# A nanobody against a surface-adhesin protein E-like target

Our target was a surface-adhesin protein E-like domain-containing protein from a Betaproteobacteria bacterium.

Target sequence: MKSLVMLLILSLQTAAWAEWVKVDETDKTVIYIDPERIQKNAQFPTAWQLSDYRSPTQRGVLSSQNLIEFDCKAKRRRTLAFVSHSENMGEGPAKFKNLKAGQWHPVPHDSVAEKIMEMACEQ

Starting nanobody, numbered sequentially along its chain: QVKLQESGGGLVQPGGSLRLSCASSVPIDSNIAMGWYRQAPGKQRELVAGISDGEPYLYADSVKGRFTISRDDAKNTVFLQMNSLTTEDTAVYYCNALVLRGSRFEEYWGQGTQVTVSS

Predicted starting complex, target first:
């Protein structure tokens, strides 16, 4: 009798877990994005930004993750949500969080935000 | 996983009203932000309204003063009351949830409900 050994479709239900790619750094902070979570098919594209600090802030934060929304035509951005951590690279439980959108702000010329906006707005 | 189910869409005349519902399979707490998006034919998806911690935090300029987002925590349900509808409001309306789980955010979408405004 023929044995139908048909493969299993690999379900990537956790495909949203990050692969952080470095965009820029200063002597205090390393900035990453997650290219796999850039959402381009929208009126305002979004990207996840990770800020990784070399030393804790006064409130004990070593990293933060921000969901940023970009208005590509007006060259402005806002944060839709953020979470901060007392561990580097977005590890460990949330220390502070805000799930409310902030205000629109201009994207400065020659900024890290402009680099990320160009990636999120790219077709 | 979180499941979102929209209802309340349909055909309505200009100037009419509709109330959309989005039932969540999980409790709506301080780790979840809920929102309504819409997508008209040939257009990109648009964020319409958002609610977090029981407080509306966003309305698109195009719906401000006409639409109201609210929630019923006992029923794990978010609503969109849509008044003074025009043909420009014709779209598929999607429920969205942004959920903080541990160290990461997860995003969930409903299937959508059609709203058609036509005389």
């Amino acid at each position: 009798m023929k044995s139908l050994v048909m493969l299993l479709i690999l379900s990537l239900q956790t495909a949203a877990w990050a692969e952080w790619v470095k965009v820029d750094e200063t002597d205090k902070t390393v900035i990453y994005i997650d290219p796999e979570r850039i959402q381009k098919n929208a009126q305002f594209p979004t990207a996840w930004q990770l800020s990784d600090y070399r030393s804790p802030t006064q409130r004990g934060v070593l990293s933060s993750q921000n969901l940023i929304e970009f208005d590509c035509k007006a060259k402005r951005r806002r944060t839709l949500a953020f979470v901060s951590h007392s561990e580097n690279m977005g590890e460990g439980p949330a220390k502070f969080k805000n799930l409310k959108a902030g205000q629109w702000h201009p994207v400065p010329h020659d900024s890290v935000a402009e680099k990320i906006m160009e990636m999120a707005c790219e077709q | 996983q979180v499941k979102l189910q929209e209802s309340g869409g349909g055909l309505v005349q200009p100037g009419g009203s509709l109330r959309l519902s989005c039932a969540s399979s999980v409790p709506i707490d301080s780790n979840i932000a809920m929102g309504w998006y819409r997508q008209a034919p040939g257009k990109q998806r648009e964020l319409v309204a958002g609610i977090s911690d029981g407080e509306p935090y966003l309305y698109a300029d195009s719906v401000k003063g006409r639409f109201t987002i609210s929630r019923d925590d006992a029923k794990n349900t978010v609503f969109l009351q849509m008044n003074s509808l025009t043909t420009e409001d014709t779209a598929v309306y999607y429920c969205n949830a942004l959920v903080l789980r541990g160290s990461r955010f997860e995003e969930y979408w409903g299937q959508g409900t059609q709203v058609t405004v036509s005389s």

Every structure and outcome here came from computer prediction, and nothing was measured at the bench.

## Asp53Lys and Leu100Pro

The first trial, Asp53Lys with Leu100Pro, gave a far poorer predicted binder than the starting design, our running best. No reliable pose emerged. The binder's Asp53, in CDR2, had no consistent partner, but its Leu100, in CDR3, had rested against the target's Val83 and Lys97. Proline shortens that reach and constrains the backbone, so it seemed the likelier culprit.

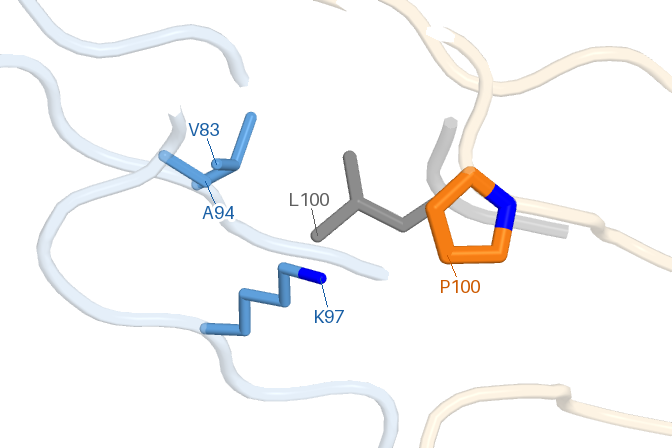
Leu100Pro beside the target's Val83, Ala94 and Lys97, with the old side chain gray, the new one orange and target residues blue. The close-ups each come from a single predicted structure, whose polar contacts are dashed; the text goes by what most predictions agree on, which may be fewer bonds.

## Glu55Gln, Tyr57Gln and Phe105Trp

Combining Glu55Gln, Tyr57Gln and Phe105Trp made a poorer predicted binder. In CDR2, position 55 lost its faint touch on the target's Lys100, while Gln57 kept Lys100 but let go of Ala101. In CDR3, Phe105 had nestled among the target's Trp48, Ala81, Phe82, Val83 and Leu99. Tryptophan lost Phe82, though its backbone gained a hydrogen bond to the target's Arg37. Weaker packing may have outweighed that gain.

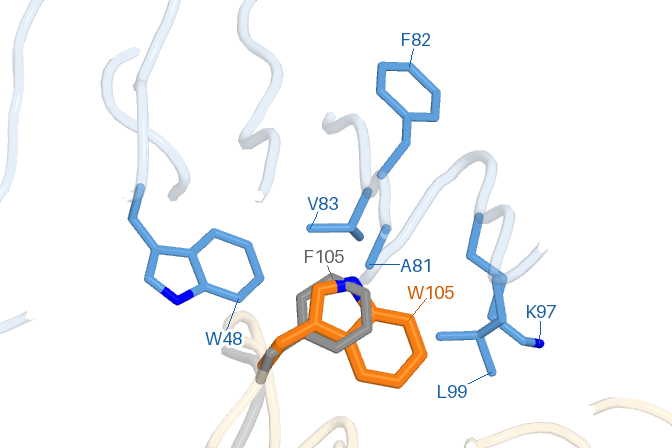
Phe105Trp among the target's Trp48, Ala81, Phe82, Val83 and Leu99.

## Ser30Gly, Ser103Asp and Glu107Val

With Ser30Gly, Ser103Asp and Glu107Val, we got a much poorer predicted binder that could not be placed with confidence. Ser30, in CDR1, had hydrogen-bonded to the target's Lys97. In CDR3, Ser103 had made a backbone hydrogen bond to the target's Gln65, and Glu107 had only grazed Gln39. Aspartate may have been unwelcome near the target's Glu91, but that was a guess.

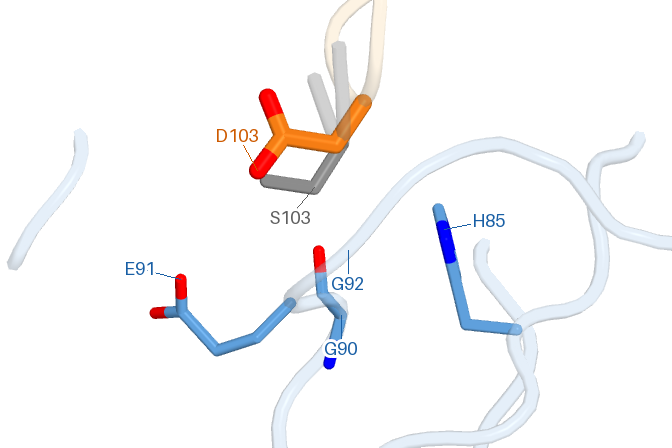
Ser103Asp near the target's His85, Gly90, Glu91 and Gly92.

## Ser30Gly and Ser52Gly

Next came Ser30Gly with Ser52Gly, a poorer predicted binder. Gly30 still reached the target's Lys97, now through its backbone. In CDR2, Ser52 had leaned on the target's Lys100, whereas glycine merely brushed Leu99. Removing these side chains probably cost some contact and loosened both loops.

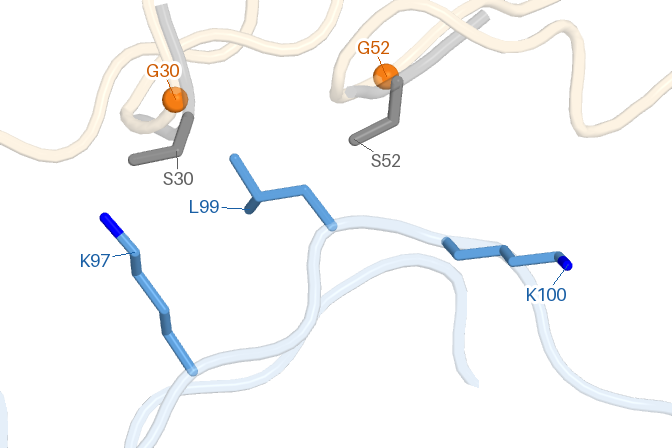
Ser30Gly and Ser52Gly with the target's Lys97, Leu99 and Lys100.

## Ser30Leu, Leu58Trp and Arg104Gln

Ser30Leu, Leu58Trp and Arg104Gln together yielded a far poorer predicted binder, with no trustworthy pose. Arg104, in CDR3, had sat near the target's Arg37, so you might have expected removing its charge to help. But leucine at 30 lacked the hydroxyl to bond with the target's Lys97, and tryptophan added bulk where Leu58, in CDR2, had met the target's Arg78. Either could have masked a benefit.

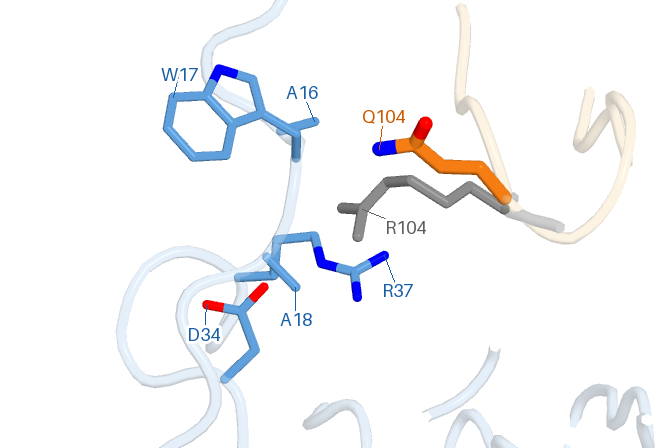
Arg104Gln, laid onto the earlier design's pose, near the target's Trp17, Asp34 and Arg37.

## Asn31Thr and Tyr57Val

The pair Asn31Thr and Tyr57Val was also a much poorer predicted binder. Its placement was uncertain, so consider what had been there. Asn31, in CDR1, had hydrogen-bonded to the target's Lys97, and Tyr57 had lain against Lys100 and Ala101. Shorter, branched side chains may have reached neither spot.

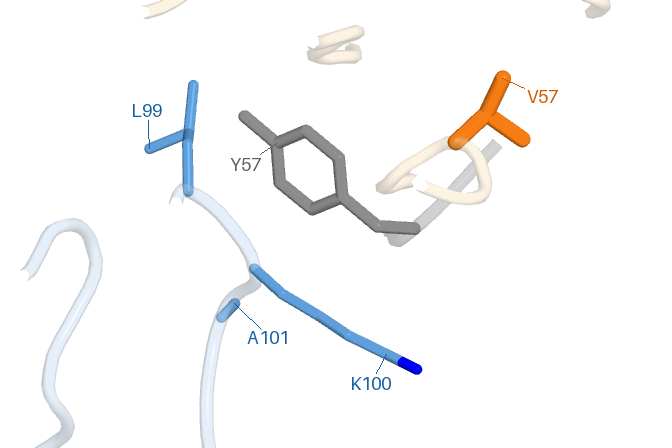
Tyr57Val beside the target's Leu99, Lys100 and Ala101.

## Asn31Thr, Tyr57Arg and Gly102Ser

A far poorer predicted binder came from Asn31Thr, Tyr57Arg and Gly102Ser, again without a dependable pose. Gly102, in CDR3, had only skimmed the target's Ala94. The amide at 31 was missing once more, and arginine replaced an aromatic ring with a positive charge, plausibly a bad match for the target's Lys100.

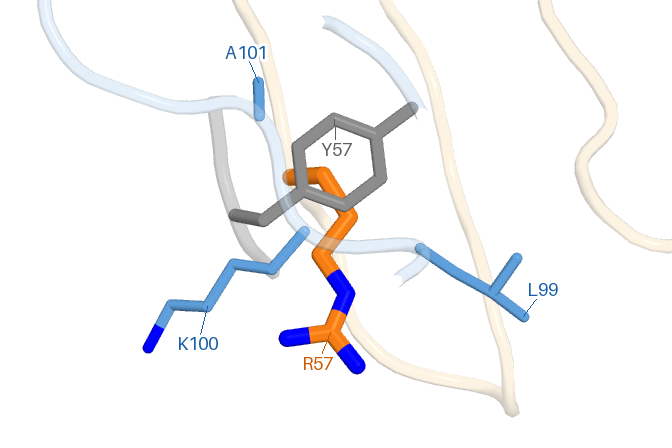
Tyr57Arg beside the target's Leu99, Lys100 and Ala101.

## Asn31Tyr, Leu98Phe and Ser103Ile

Swapping in Asn31Tyr, Leu98Phe and Ser103Ile left a much poorer predicted binder with no settled position. All three added bulk: at the hydrogen bond to the target's Lys97, at CDR3's Leu98 contact with the target's Leu67, and at the backbone bond to Gln65. Crowding was possible, though we could not say where.

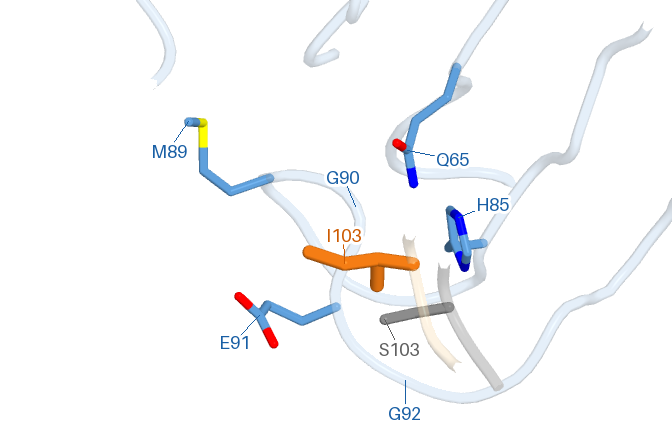
Ser103Ile, laid onto the earlier design's pose, near the target's Gln65, His85 and Glu91.

## Ser30Glu, Ile32Ala and Leu100Phe

The trial of Ser30Glu, Ile32Ala and Leu100Phe produced a poorer predicted binder. Glutamate might have paired with the target's Lys97, yet it lost serine's hydrogen bond and only grazed Leu99, as CDR1's position 32 did before and after. Phe100 kept the target's Val83 but traded Lys97 for Ala94, and the binder's Ser52 slipped off Lys100. Loosening the hold on Lys97 was a plausible cause.

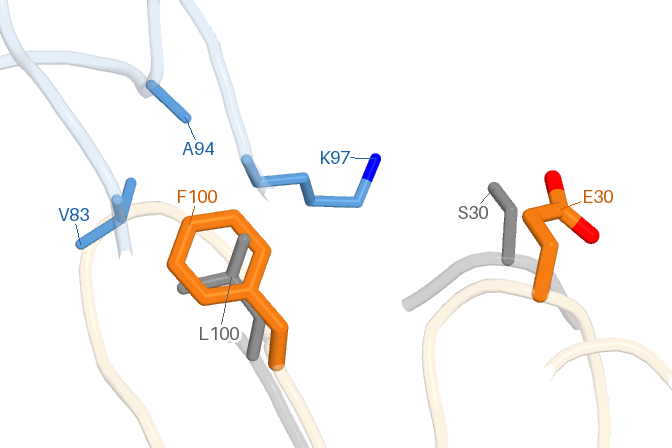
Leu100Phe and Ser30Glu with the target's Val83, Ala94 and Lys97.

## Asn31Ser and Glu55Arg

Asn31Ser with Glu55Arg proved a far poorer predicted binder, lacking any convincing pose. Serine can hydrogen-bond, but perhaps it was too short to reach the target's Lys97 as asparagine had. Meanwhile, position 55 turned from negative to positive at the edge of the target's Lys100, inviting repulsion.

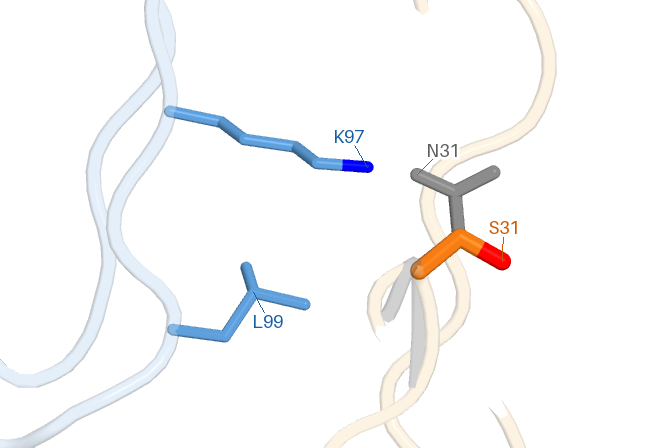
Asn31Ser beside the target's Lys97 and Leu99.

## Tyr57Ser and Phe105Thr

When Tyr57Ser joined Phe105Thr, the result was a much poorer predicted binder that could not be reliably docked. One ring had covered the target's Lys100 and Ala101, the other its hydrophobic patch around Trp48 and Val83. Small polar side chains presumably left both surfaces uncovered.

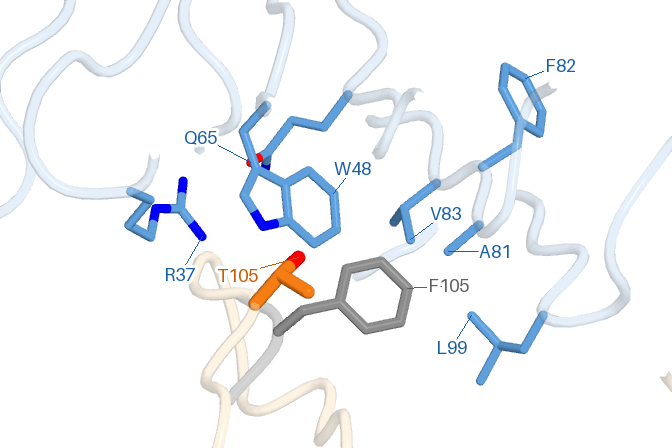
Phe105Thr among the target's Trp48, Ala81, Phe82, Val83 and Leu99.

## Tyr57Trp and Ser103Asn

Tyr57Trp with Ser103Asn gave a better predicted binder. Tryptophan kept tyrosine's contacts with the target's Lys100 and Ala101, offering them a broader ring. Asn103 retained the backbone bond to the target's Gln65 and added a hydrogen bond to the backbone of Gly90. The binder's Ser52 also left the target's Lys100 and bonded to the backbone of Leu99. Either swap could have helped, and both went into the new running best.

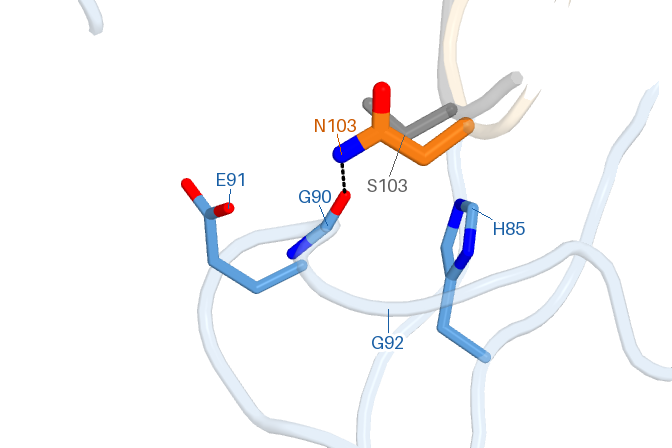
Ser103Asn near the target's His85, Gly90, Glu91 and Gly92.

## Glu55Thr, Gly102Thr and Arg104His

Adding Glu55Thr, Gly102Thr and Arg104His made a better predicted binder still. Position 55 remained barely in touch with the target's Lys100. Where glycine had skimmed the target's Ala94, Thr102 formed a backbone-to-backbone hydrogen bond with it and pressed against Pro93.

Arg104 had by now formed a salt bridge with the target's Asp34, while staying near the like-charged Arg37. Histidine, largely neutral, gave up both and settled against the target's Trp17. Although Asn103 lost its bond to Gly90, the new packing and reduced repulsion may have more than compensated. All three swaps were carried forward in the running best.

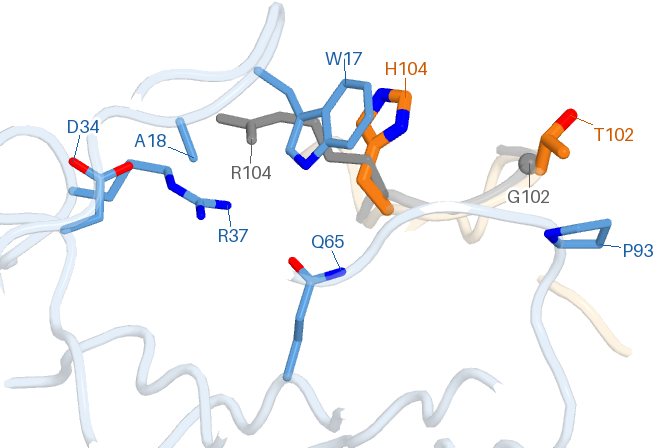
Arg104His and Gly102Thr with the target's Trp17, Asp34, Arg37 and Pro93.

## Leu58Val, Leu100Trp and Phe105Tyr

Against that running best, Leu58Val, Leu100Trp and Phe105Tyr made a far poorer predicted binder, with its pose unresolved. Valine shortened the side chain that had met the target's Arg78. Tryptophan may have been too large beside the target's Val83 and Lys97, and tyrosine brought a hydroxyl to the greasy patch that had held Phe105.

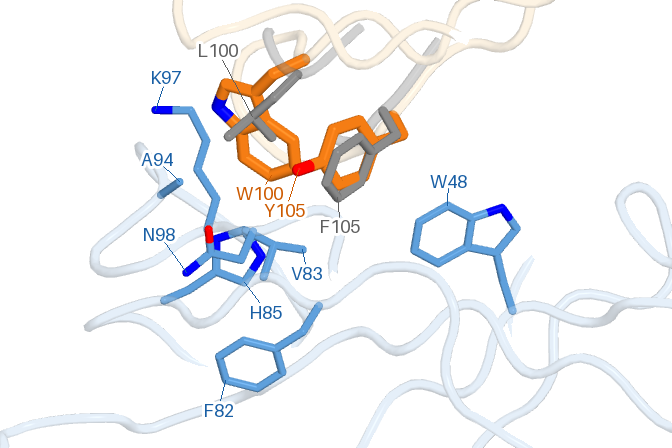
Phe105Tyr and Leu100Trp with the target's Trp48, Phe82, Val83 and Lys97.

## Asn31Tyr, Ser52Tyr and Asn103Gln

We saw a much poorer predicted binder with Asn31Tyr, Ser52Tyr and Asn103Gln, and no credible pose. Large rings replaced the small side chains that had bonded to the target's Lys97 and Leu99, and may not have fitted. Asn103 had been resting on the target's Trp17 and bonding to Gln65, and the effect of lengthening it could not be separated out.

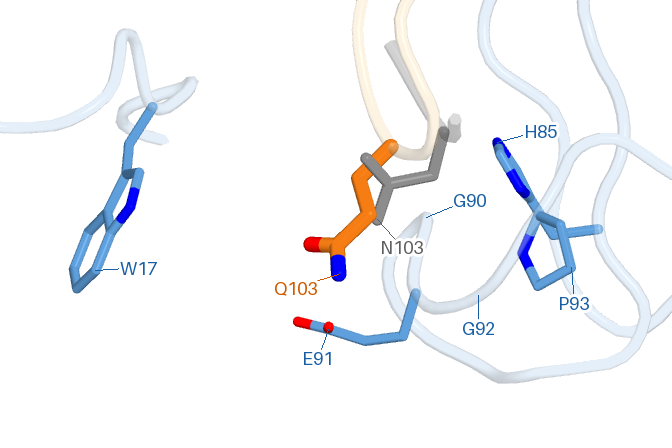
Asn103Gln near the target's Trp17, His85, Gly90 and Pro93.

## Asn103Ser and His104Arg

Restoring two original residues, through Asn103Ser and His104Arg, gave a poorer predicted binder. Both positions lost the target's Trp17, and the binder's Thr102 lost Pro93. Ser103 made backbone bonds to the target's Gln65 and His85, while Arg104 found a salt bridge with Glu19 but again approached Arg37. The new polar contacts apparently did not repay the lost packing and renewed repulsion.

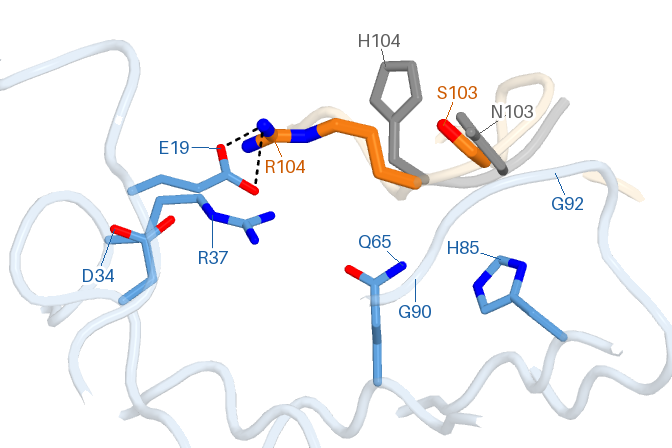
Asn103Ser and His104Arg with the target's Glu19, Arg37, Gln65 and His85.

## Trp57Tyr and His104Arg

Trp57Tyr with His104Arg was likewise a poorer predicted binder. Tyrosine still lay on the target's Lys100 and Ala101, but the binder's Ser52 lost its bond to Leu99, while Asn103 regained its bond to Gly90. Arg104 again exchanged the target's Trp17 for Glu19 and an approach to Arg37. Both reversions shared this arginine, which pointed toward histidine's value without isolating it.

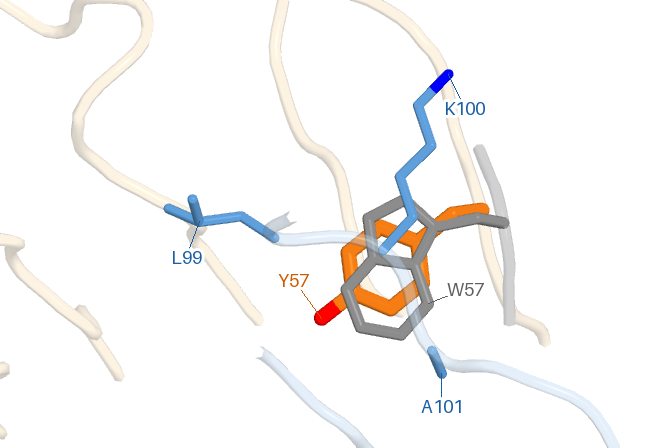
Trp57Tyr beside the target's Leu99, Lys100 and Ala101.

## The final design and the target's preferences

The overall best carried Glu55Thr, Tyr57Trp, Gly102Thr, Ser103Asn and Arg104His. It was a far better predicted binder than the starting design, with a confidently modelled interface.

Final sequence: QVKLQESGGGLVQPGGSLRLSCASSVPIDSNIAMGWYRQAPGKQRELVAGISDGTPWLYADSVKGRFTISRDDAKNTVFLQMNSLTTEDTAVYYCNALVLRTNHFEEYWGQGTQVTVSS

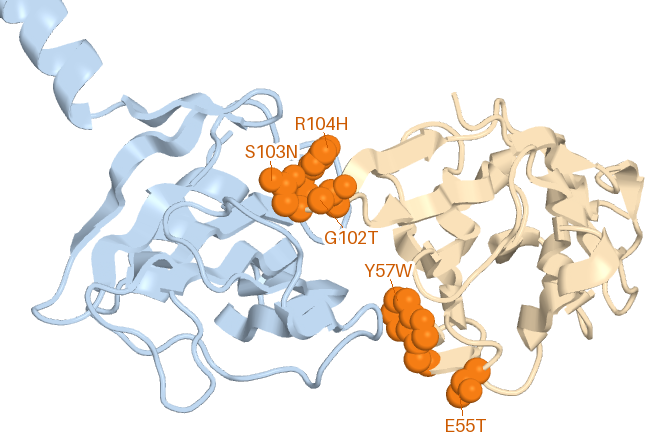
The whole final complex, with the target pale blue, the binder pale orange and side chains that differ from the start as orange spheres.

So what did this target want? Swaps always came in groups, so each preference was an inference. In CDR3, the predictions favored Phe105 on the hydrophobic patch around the target's Trp48 and Val83, with the medium-sized Leu100 against Val83 and Lys97. Between them, they favored Thr102 against the target's Pro93 and Ala94, then a compact amide at 103 and a largely neutral ring at 104, both on Trp17.

In CDR1, they favored small hydrogen-bonding side chains, Ser30 and Asn31, at the target's Lys97. In CDR2, they favored a small Ser52 at the target's Leu99, a broad aromatic ring at 57 over Lys100 and Ala101, and Leu58 against Arg78. The framework's Gln44 and Arg45, never varied, met the target's Ala42 and Gln43.

The predictions argued against positive charges facing the target's Arg37 or Lys100, bulky replacements at binder positions 30, 52 and 100, and losing the ring at 57. Above all, they favored keeping Asn31 and Phe105, since every variant that replaced either was a poorer predicted binder.